The target was a PRC-barrel domain-containing protein from Pseudomonadota.

Target sequence (residues named without a prefix): MAGNQDANPSTKALIKADAAKLVKREVPIVGDNGKPTGKMRKVEVGADEVLDFAVRDDGAVVVVTVDGKKLFGSVKA

Starting antibody Fv (heavy chain H: and light chain L:, each numbered sequentially): VH: EVQLQQSGAELVKPGASVKISCKASGYTFTDYFMNWVKQSRGKSLEWIGYILPKYGVTNYNQRFKGKATLTVDKSSSTAYIQLNSLTSEDSAVYYCARESLREFDGMDYWGQGTSVTVSS VL: DIVMTQTTSSLSASLGDRVTISCRASQDIYKFLNWYQQKPDGTVKLLLYYTDKLQSGVPSRFSGSGSGTDYSLTISNLEPEDIATYYCQQSWDTPATFGGGTKLEIK

This is the structural model for those sequences.
Amino acid sequence: MAGNQDANPSTKALIKADAAKLVKREVPIVGDNGKPTGKMRKVEVGADEVLDFAVRDDGAVVVVTVDGKKLFGSVKA
Amino acid sequence: EVQLQQSGAELVKPGASVKISCKASGYTFTDYFMNWVKQSRGKSLEWIGYILPKYGVTNYNQRFKGKATLTVDKSSSTAYIQLNSLTSEDSAVYYCARESLREFDGMDYWGQGTSVTVSS
Amino acid sequence: DIVMTQTTSSLSASLGDRVTISCRASQDIYKFLNWYQQKPDGTVKLLLYYTDKLQSGVPSRFSGSGSGTDYSLTISNLEPEDIATYYCQQSWDTPATFGGGTKLEIK
Repeated sequence: MAGNQDANPSTKALIKADAAKLVKREVPIVGDNGKPTGKMRKVEVGADEVLDFAVRDDGAVVVVTVDGKKLFGSVKA
Repeated sequence: EVQLQQSGAELVKPGASVKISCKASGYTFTDYFMNWVKQSRGKSLEWIGYILPKYGVTNYNQRFKGKATLTVDKSSSTAYIQLNSLTSEDSAVYYCARESLREFDGMDYWGQGTSVTVSS
Repeated sequence: DIVMTQTTSSLSASLGDRVTISCRASQDIYKFLNWYQQKPDGTVKLLLYYTDKLQSGVPSRFSGSGSGTDYSLTISNLEPEDIATYYCQQSWDTPATFGGGTKLEIK
């Protein structure tokens, strides 16, 4: 992980494929009766699903997906 | 310096459609989501959805799918909401509000609101 | 949908008082909680975002706190201009959702 606090292009700028790995979608788990169980599972985000992304100075990441969702993550986690 | 100027009040009959505009100035229109929010008389605020003008991508509250359509005109920095098949339950004030794509700072500037009254 | 609850719908206080407005989320929202002020004429302004960050131009007598599901807005040294309805709003997940509002009146 980059430990640099200058918020800027460390030796390598992130691209969409990198951002996609830092976030996940949450989708409901449905039971046999077709109703949500109250539990969620995490689903991978593909690089082709990323429309745009941003990284804050504190390492927080936001991804906007092609379907218009905002997903949050962190370069530190 | 940031301003969101909405079109004027609408008095319409049931079954009609209405299109409300929100003209943005003082910032880069394509860098911010534009949200739309409904407030019925005496009630709380209800999120309708947003559009990201850079791409035209939308996300709607499920309760407004089929009722509301969000569009933008990037050349005039204007966002629109169209409301279809109006009923008295659509009578409300409608706000536009911008939201940062790159910061997590809420809806930081709001339009003045547009009153829609649906009466027979 | 994440339900936001403001159990106090209206509140009356005197100039100079300190008041606290509560907001509860139906699940953890990880401090993605914003506060808005709506004046009687309908104008809406952002006061605080991410629980406790003060929006530019907002007086420091407004402050926020909370984590998990429980959040609050504190207004110290009430001024006449603070007559408004205050809404919390979560920005963790879509649809974005608002609390029912707390109307503040000053005696």

All structures and changes in binding described here were computed, not measured.

The first variant carried H:Y55H, replacing a CDR-H2 tyrosine that lay against L51 and D52 and hydrogen-bonded to D52. The predicted verdict for binding was impairment. No reliable pose emerged to explain it, though the smaller ring may have offered too little packing in this setting. The starting design remained the running best.

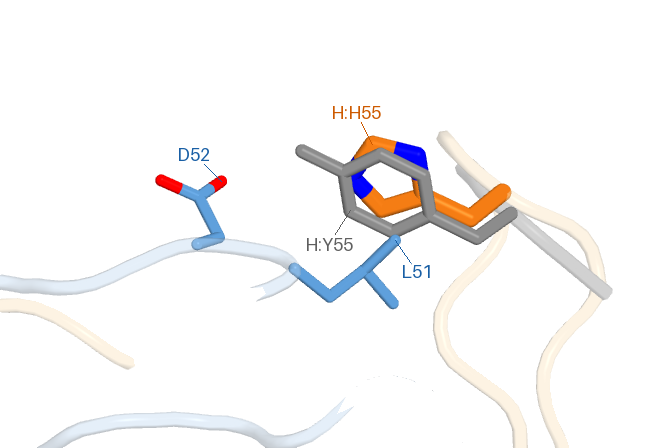
H:Y55H beside L51 and D52, with the old side chain gray, the new one orange and target residues blue. Dashes in these pictures mark polar contacts in a single prediction; the text counts only contacts that most of the models share.

Next came H:E99L and H:S100N in CDR-H3. The glutamate had formed a salt bridge with K70, which the serine only grazed. Predicted binding dropped sharply, and the complex could not be modelled with confidence. Leaving K70 without its countercharge was a plausible cause, although neither edit was tested alone.

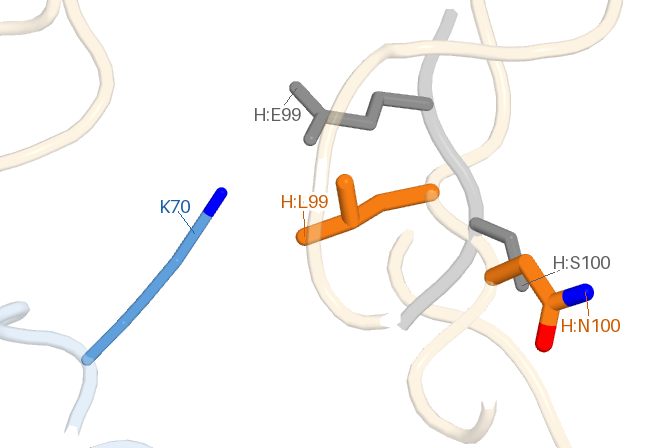
H:E99L and H:S100N beside K70.

H:Y50M and H:N59G replaced two residues that hydrogen-bonded to the backbone of G68, with the tyrosine also resting on K70. This variant was expected to bind much worse. Its placement was uncertain, but neither methionine nor glycine offered an equivalent side-chain donor.

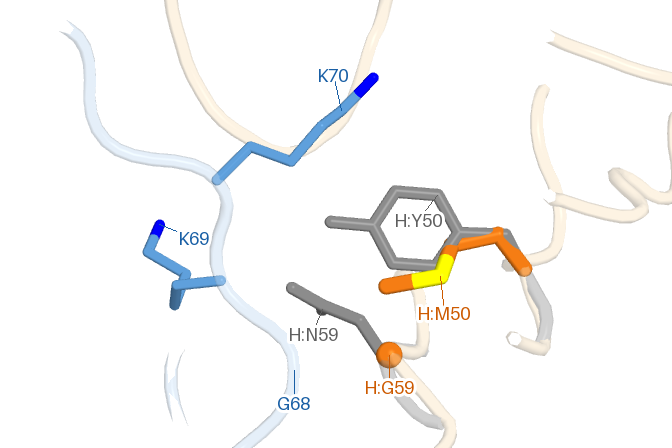
H:Y50M and H:N59G overlaid on the earlier pose, near G68, K69 and K70.

H:D105P changed a CDR-H3 aspartate that had no consistent contact with the target. It amounted to a large downgrade in predicted binding, with no dependable pose. Lost contacts could not explain this, so proline may have restricted the backbone in a way that this version of the loop tolerated poorly.

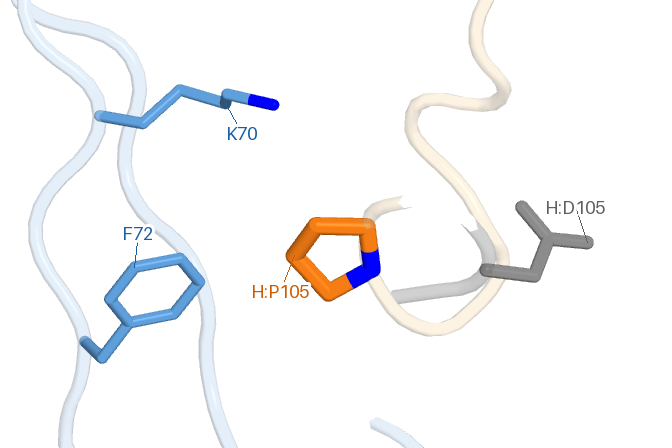
H:D105P overlaid on the earlier pose, near K70 and F72.

H:Y50Q and H:L52I altered the tyrosine touching G68 and K70 and a leucine that brushed V64. The thing to know was that they left the predicted interaction about level, so neither was kept. The glutamine only skimmed G68, and the isoleucine L51 and V64. Hydrogen bonds from H:N59 to G68 and L:T94 to K69 disappeared, perhaps offset by a new one between the H:E103 backbone and K70.

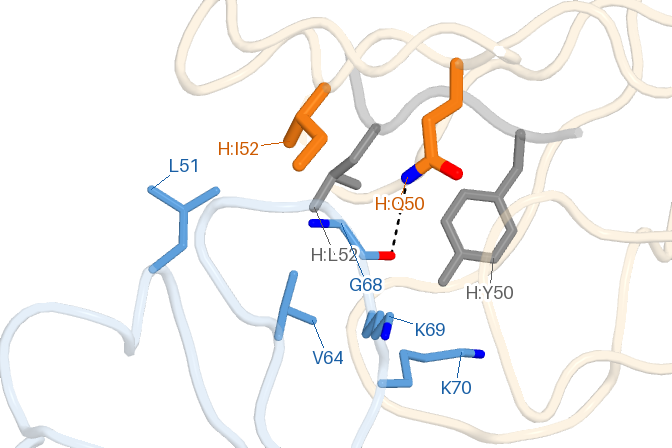
H:Y50Q and H:L52I among L51, V64, G68, K69 and K70.

The next variant combined H:R102Y, H:F104P and L:T94S. The arginine had touched A54, the phenylalanine had nestled among R56, A60, V62 and F72, and the threonine had hydrogen-bonded to K69. Once these edits were introduced, the modelled interaction weakened greatly. No clear pose remained, and removing the well-packed aromatic ring was one possible reason.

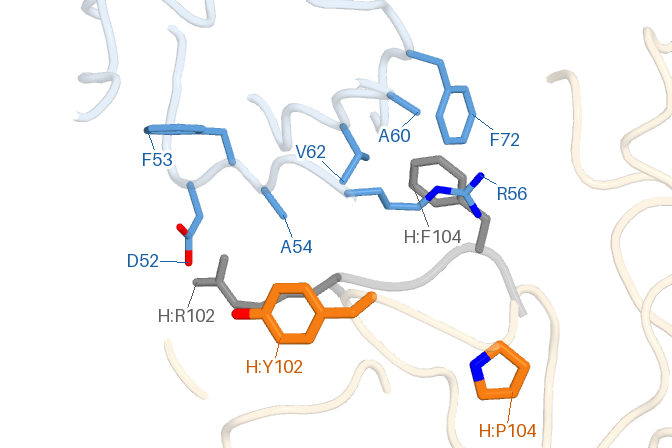
H:R102Y and H:F104P overlaid on the earlier pose, near A54, R56, A60, V62 and F72.

H:Y55N and H:E103W replaced the tyrosine on L51 and D52 and a glutamate at the fringe of R56. The computed verdict was severe impairment. Without a trustworthy structure, lost tyrosine packing could not be told apart from the cost of placing a bulky, uncharged tryptophan near R56.

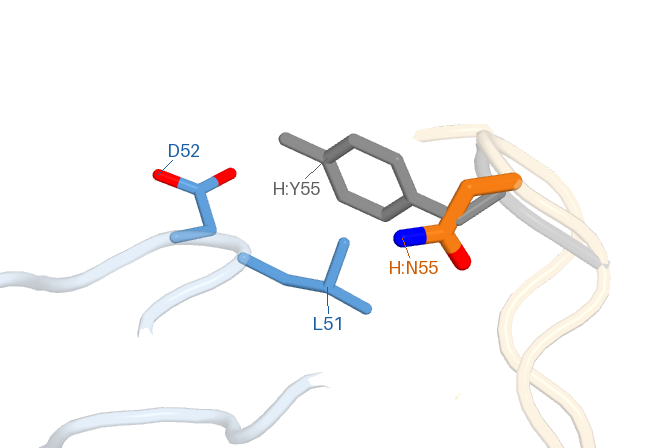
H:Y55N overlaid on the earlier pose, near L51 and D52.

H:K54G, H:R102S and L:W92F changed a lysine salt-bridged to D52, the arginine on A54 and a tryptophan on F72. Given these edits, predicted binding dropped. The pose was unresolved, but all three residues had become smaller, which probably sacrificed charge pairing and contact surface.

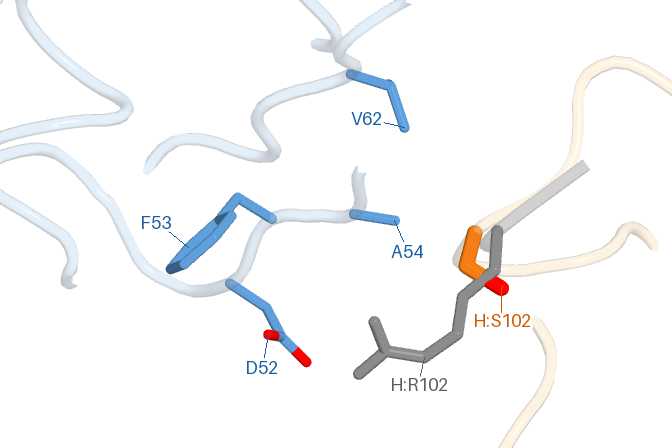
H:R102S beside D52, F53, A54 and V62.

H:K54G and L:W92F, at the contacts with D52 and F72, were then combined with H:V57I, at a valine lying against L51 and G68. This variant was predicted to bind far worse and had no reliable pose. The missing salt bridge was again a suspect, though isoleucine might also have crowded the valine's site.

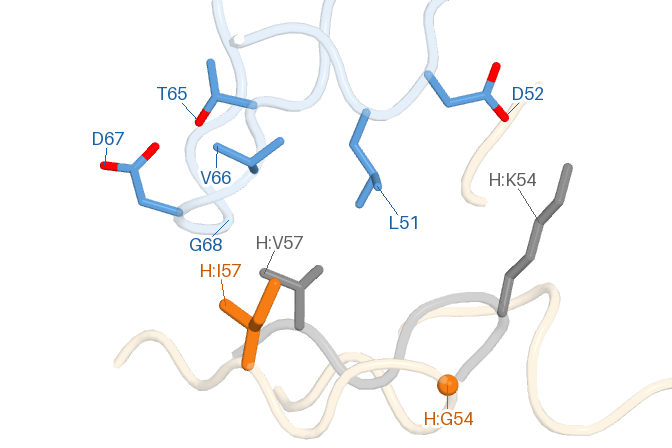
H:V57I and H:K54G near L51, D52 and the stretch from T65 to G68.

H:Y50F removed the hydroxyl from the tyrosine bonded to G68, while H:V57R replaced the valine beside L51 and G68. The pair was a major downgrade to computed binding. New contacts could not be assigned, but losing a hydrogen bond and putting a long, charged side chain by L51 could both have hurt.

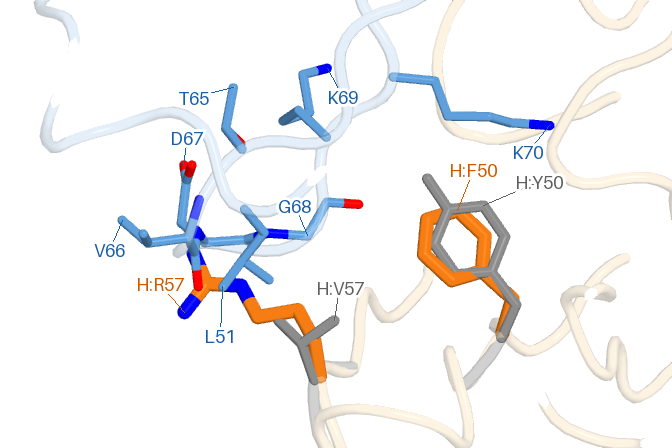
H:V57R and H:Y50F overlaid on the earlier pose, near L51, G68 and K70.

H:F33L, H:Y55H and H:N59D changed a CDR-H1 ring resting on V64 and K70, the tyrosine on L51 and D52, and the asparagine bonded to G68. The main point was that they weakened the predicted interaction, leaving the starting design as the running best. No firm pose emerged. Leucine may have covered less surface, and aspartate lacked asparagine's hydrogen-bond donor.

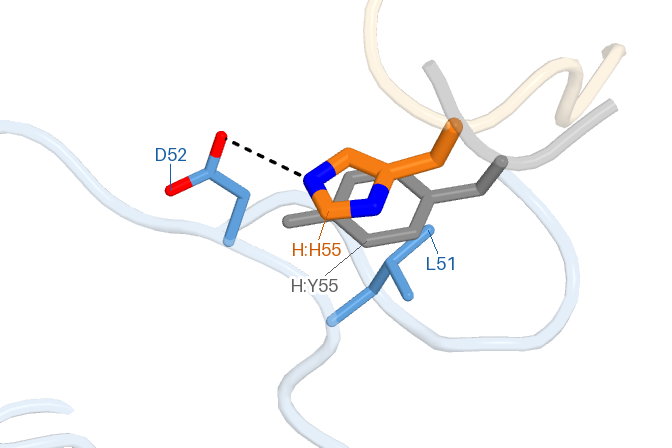
H:Y55H beside L51 and D52.

L:D93L replaced a CDR-L3 aspartate that formed a salt bridge with K69. Once it was introduced, the predicted interaction strengthened, and this variant became the running best. The leucine gave up the bridge and only brushed E26, so the contacts explained little. Removing a negative charge near the acidic E26 may have relieved repulsion.

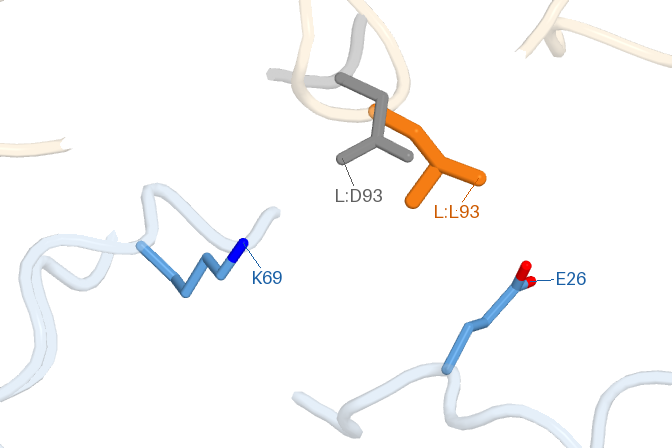
L:D93L beside E26 and K69.

Onto that design went H:Y55H, H:L101F and H:F104Y. The old residues had touched, respectively, L51 and D52, V64, and the patch of R56, A60, V62 and F72. The predicted verdict was improvement, and all three joined the running best.

H:F101 spread across D52, F53, A54, V62 and V64, and its backbone hydrogen-bonded to R56. H:H55 kept the tyrosine's contacts, whereas H:Y104 hardly reached R56. Elsewhere, H:L52 settled on V64, H:R102 gained a salt bridge to D52 and a hydrogen bond to the F53 backbone, and H:E103 lost a bridge to R56. Wider coverage of the target's strands by H:F101 was a plausible explanation, but no variant isolated it.

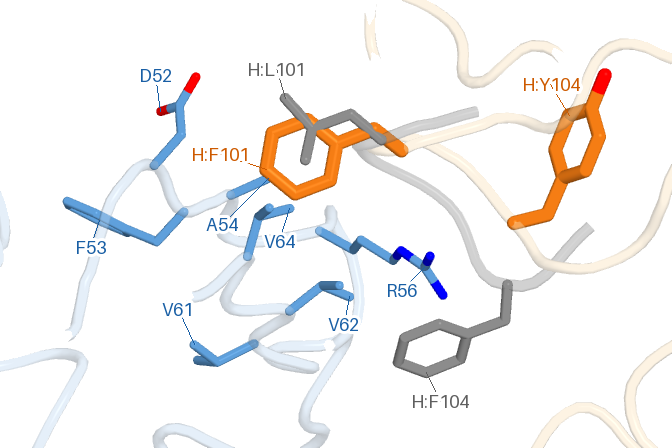
H:L101F and H:F104Y near D52, F53, A54, R56, V62 and V64.

H:E103Y and L:L93Y replaced the glutamate that grazed R56 and the leucine, which by now rested on E26. Modelled binding fell steeply, and neither edit was kept. The tyrosines made only glancing contact with those same residues. H:V57 gained contact with D67 and H:N59 switched its hydrogen bond from G68 to K69, while H:H55 lost its bond to D52 and L:W92 its packing on E26. The bulkier rings may have shifted the interface while adding little themselves.

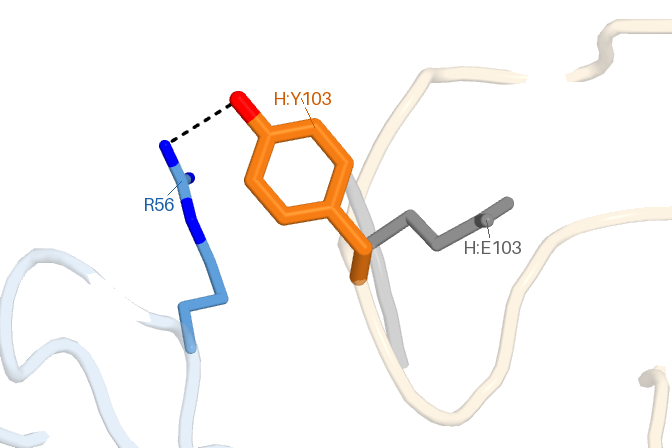
H:E103Y beside R56.

H:Y50V and H:N59P again changed the two residues bonded to the G68 backbone. This variant was expected to bind much worse and was set aside. Its pose was uncertain, but as with the earlier pair at these positions, the loss of both donors was a likely cause.

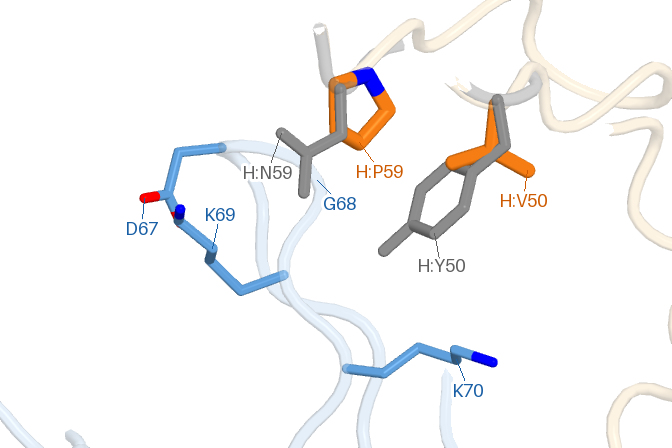
H:N59P and H:Y50V overlaid on the earlier pose, near D67, G68, K69 and K70.

H:L52F and H:D105P replaced the leucine on V64 and the aspartate, which in the running best formed a salt bridge with R56. The pair was a predicted upgrade to binding, and both were carried forward.

H:F52 stayed on V64, and H:P105 lay against F72. H:E103 took over the bridge to R56, while H:Y104 packed against R56 and hydrogen-bonded to D58. The bonds from H:F101 to R56 and from H:R102 to D52 and F53 were lost. Since H:D105P alone had fared badly in the starting design, the remodelled CDR-H3 may have suited proline better, or H:L52F may have outweighed its cost.

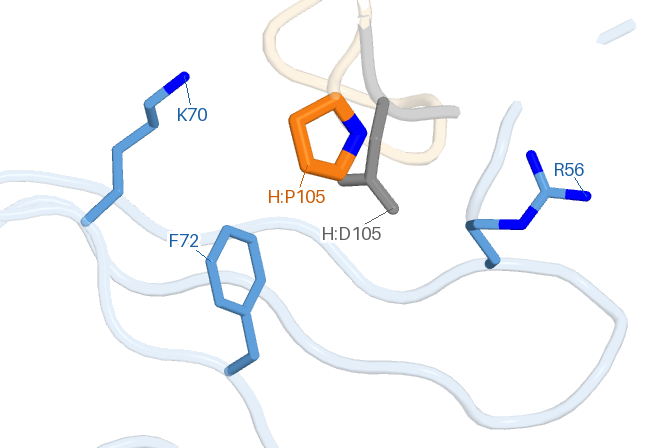
H:D105P near R56, K70 and F72.

H:E99Y, H:Y104H and L:F32R changed the glutamate paired with K70, the tyrosine on R56, D58 and A60, and a CDR-L1 ring on F72. The upshot was a greatly weakened predicted interaction, and the running best stood. No convincing pose was found, but losing the countercharge for K70 and bringing a charge up to F72 were both plausible costs.

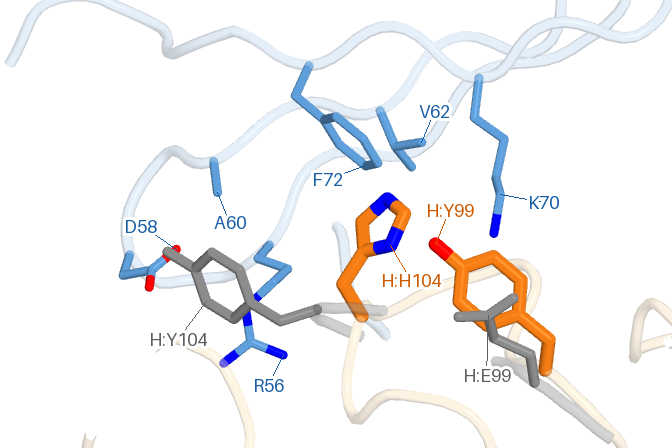
H:Y104H and H:E99Y overlaid on the earlier pose, near R56, D58, A60 and K70.

The best design overall carried H:L52F, H:Y55H, H:L101F, H:F104Y, H:D105P and L:D93L, and was predicted to bind far better than the start, with a confidently modelled interface.

Final sequence: VH: EVQLQQSGAELVKPGASVKISCKASGYTFTDYFMNWVKQSRGKSLEWIGYIFPKHGVTNYNQRFKGKATLTVDKSSSTAYIQLNSLTSEDSAVYYCARESFREYPGMDYWGQGTSVTVSS VL: DIVMTQTTSSLSASLGDRVTISCRASQDIYKFLNWYQQKPDGTVKLLLYYTDKLQSGVPSRFSGSGSGTDYSLTISNLEPEDIATYYCQQSWLTPATFGGGTKLEIK

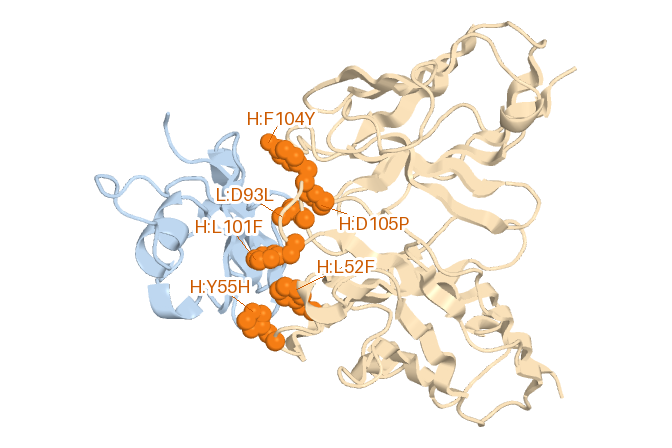
The final complex, with the target pale blue, the binder pale orange and side chains that differ from the start as orange spheres.

Against this target, the predictions favored aromatic and other nonpolar side chains laid across the strands. H:F101 covered D52 to A54, V62 and V64, with H:F33 and H:F52 also on V64, while H:P105, L:F32 and L:W92 gathered around F72. Around this core they favored complementary charges: H:K54 for D52, H:E99 for K70 and H:E103 for R56. Hydrogen-bonding side chains completed the interface, with H:Y50 and H:N59 at the G68 backbone, H:H55 at D52, H:Y104 at D58 and L:T94 at K69. Compact nonpolar residues suited H:V57 near L51 and L:L93 near E26, where leucine outperformed a salt-bridging aspartate.

The predictions disfavored variants that removed both donors to G68, took the charge from H:K54 or H:E99, or put a large aromatic in place of H:E103, although the charge and aromatic edits always came with others. They also favored judging each edit in context, since H:Y55H and H:D105P each lowered predicted binding alone, yet both belonged to the best design.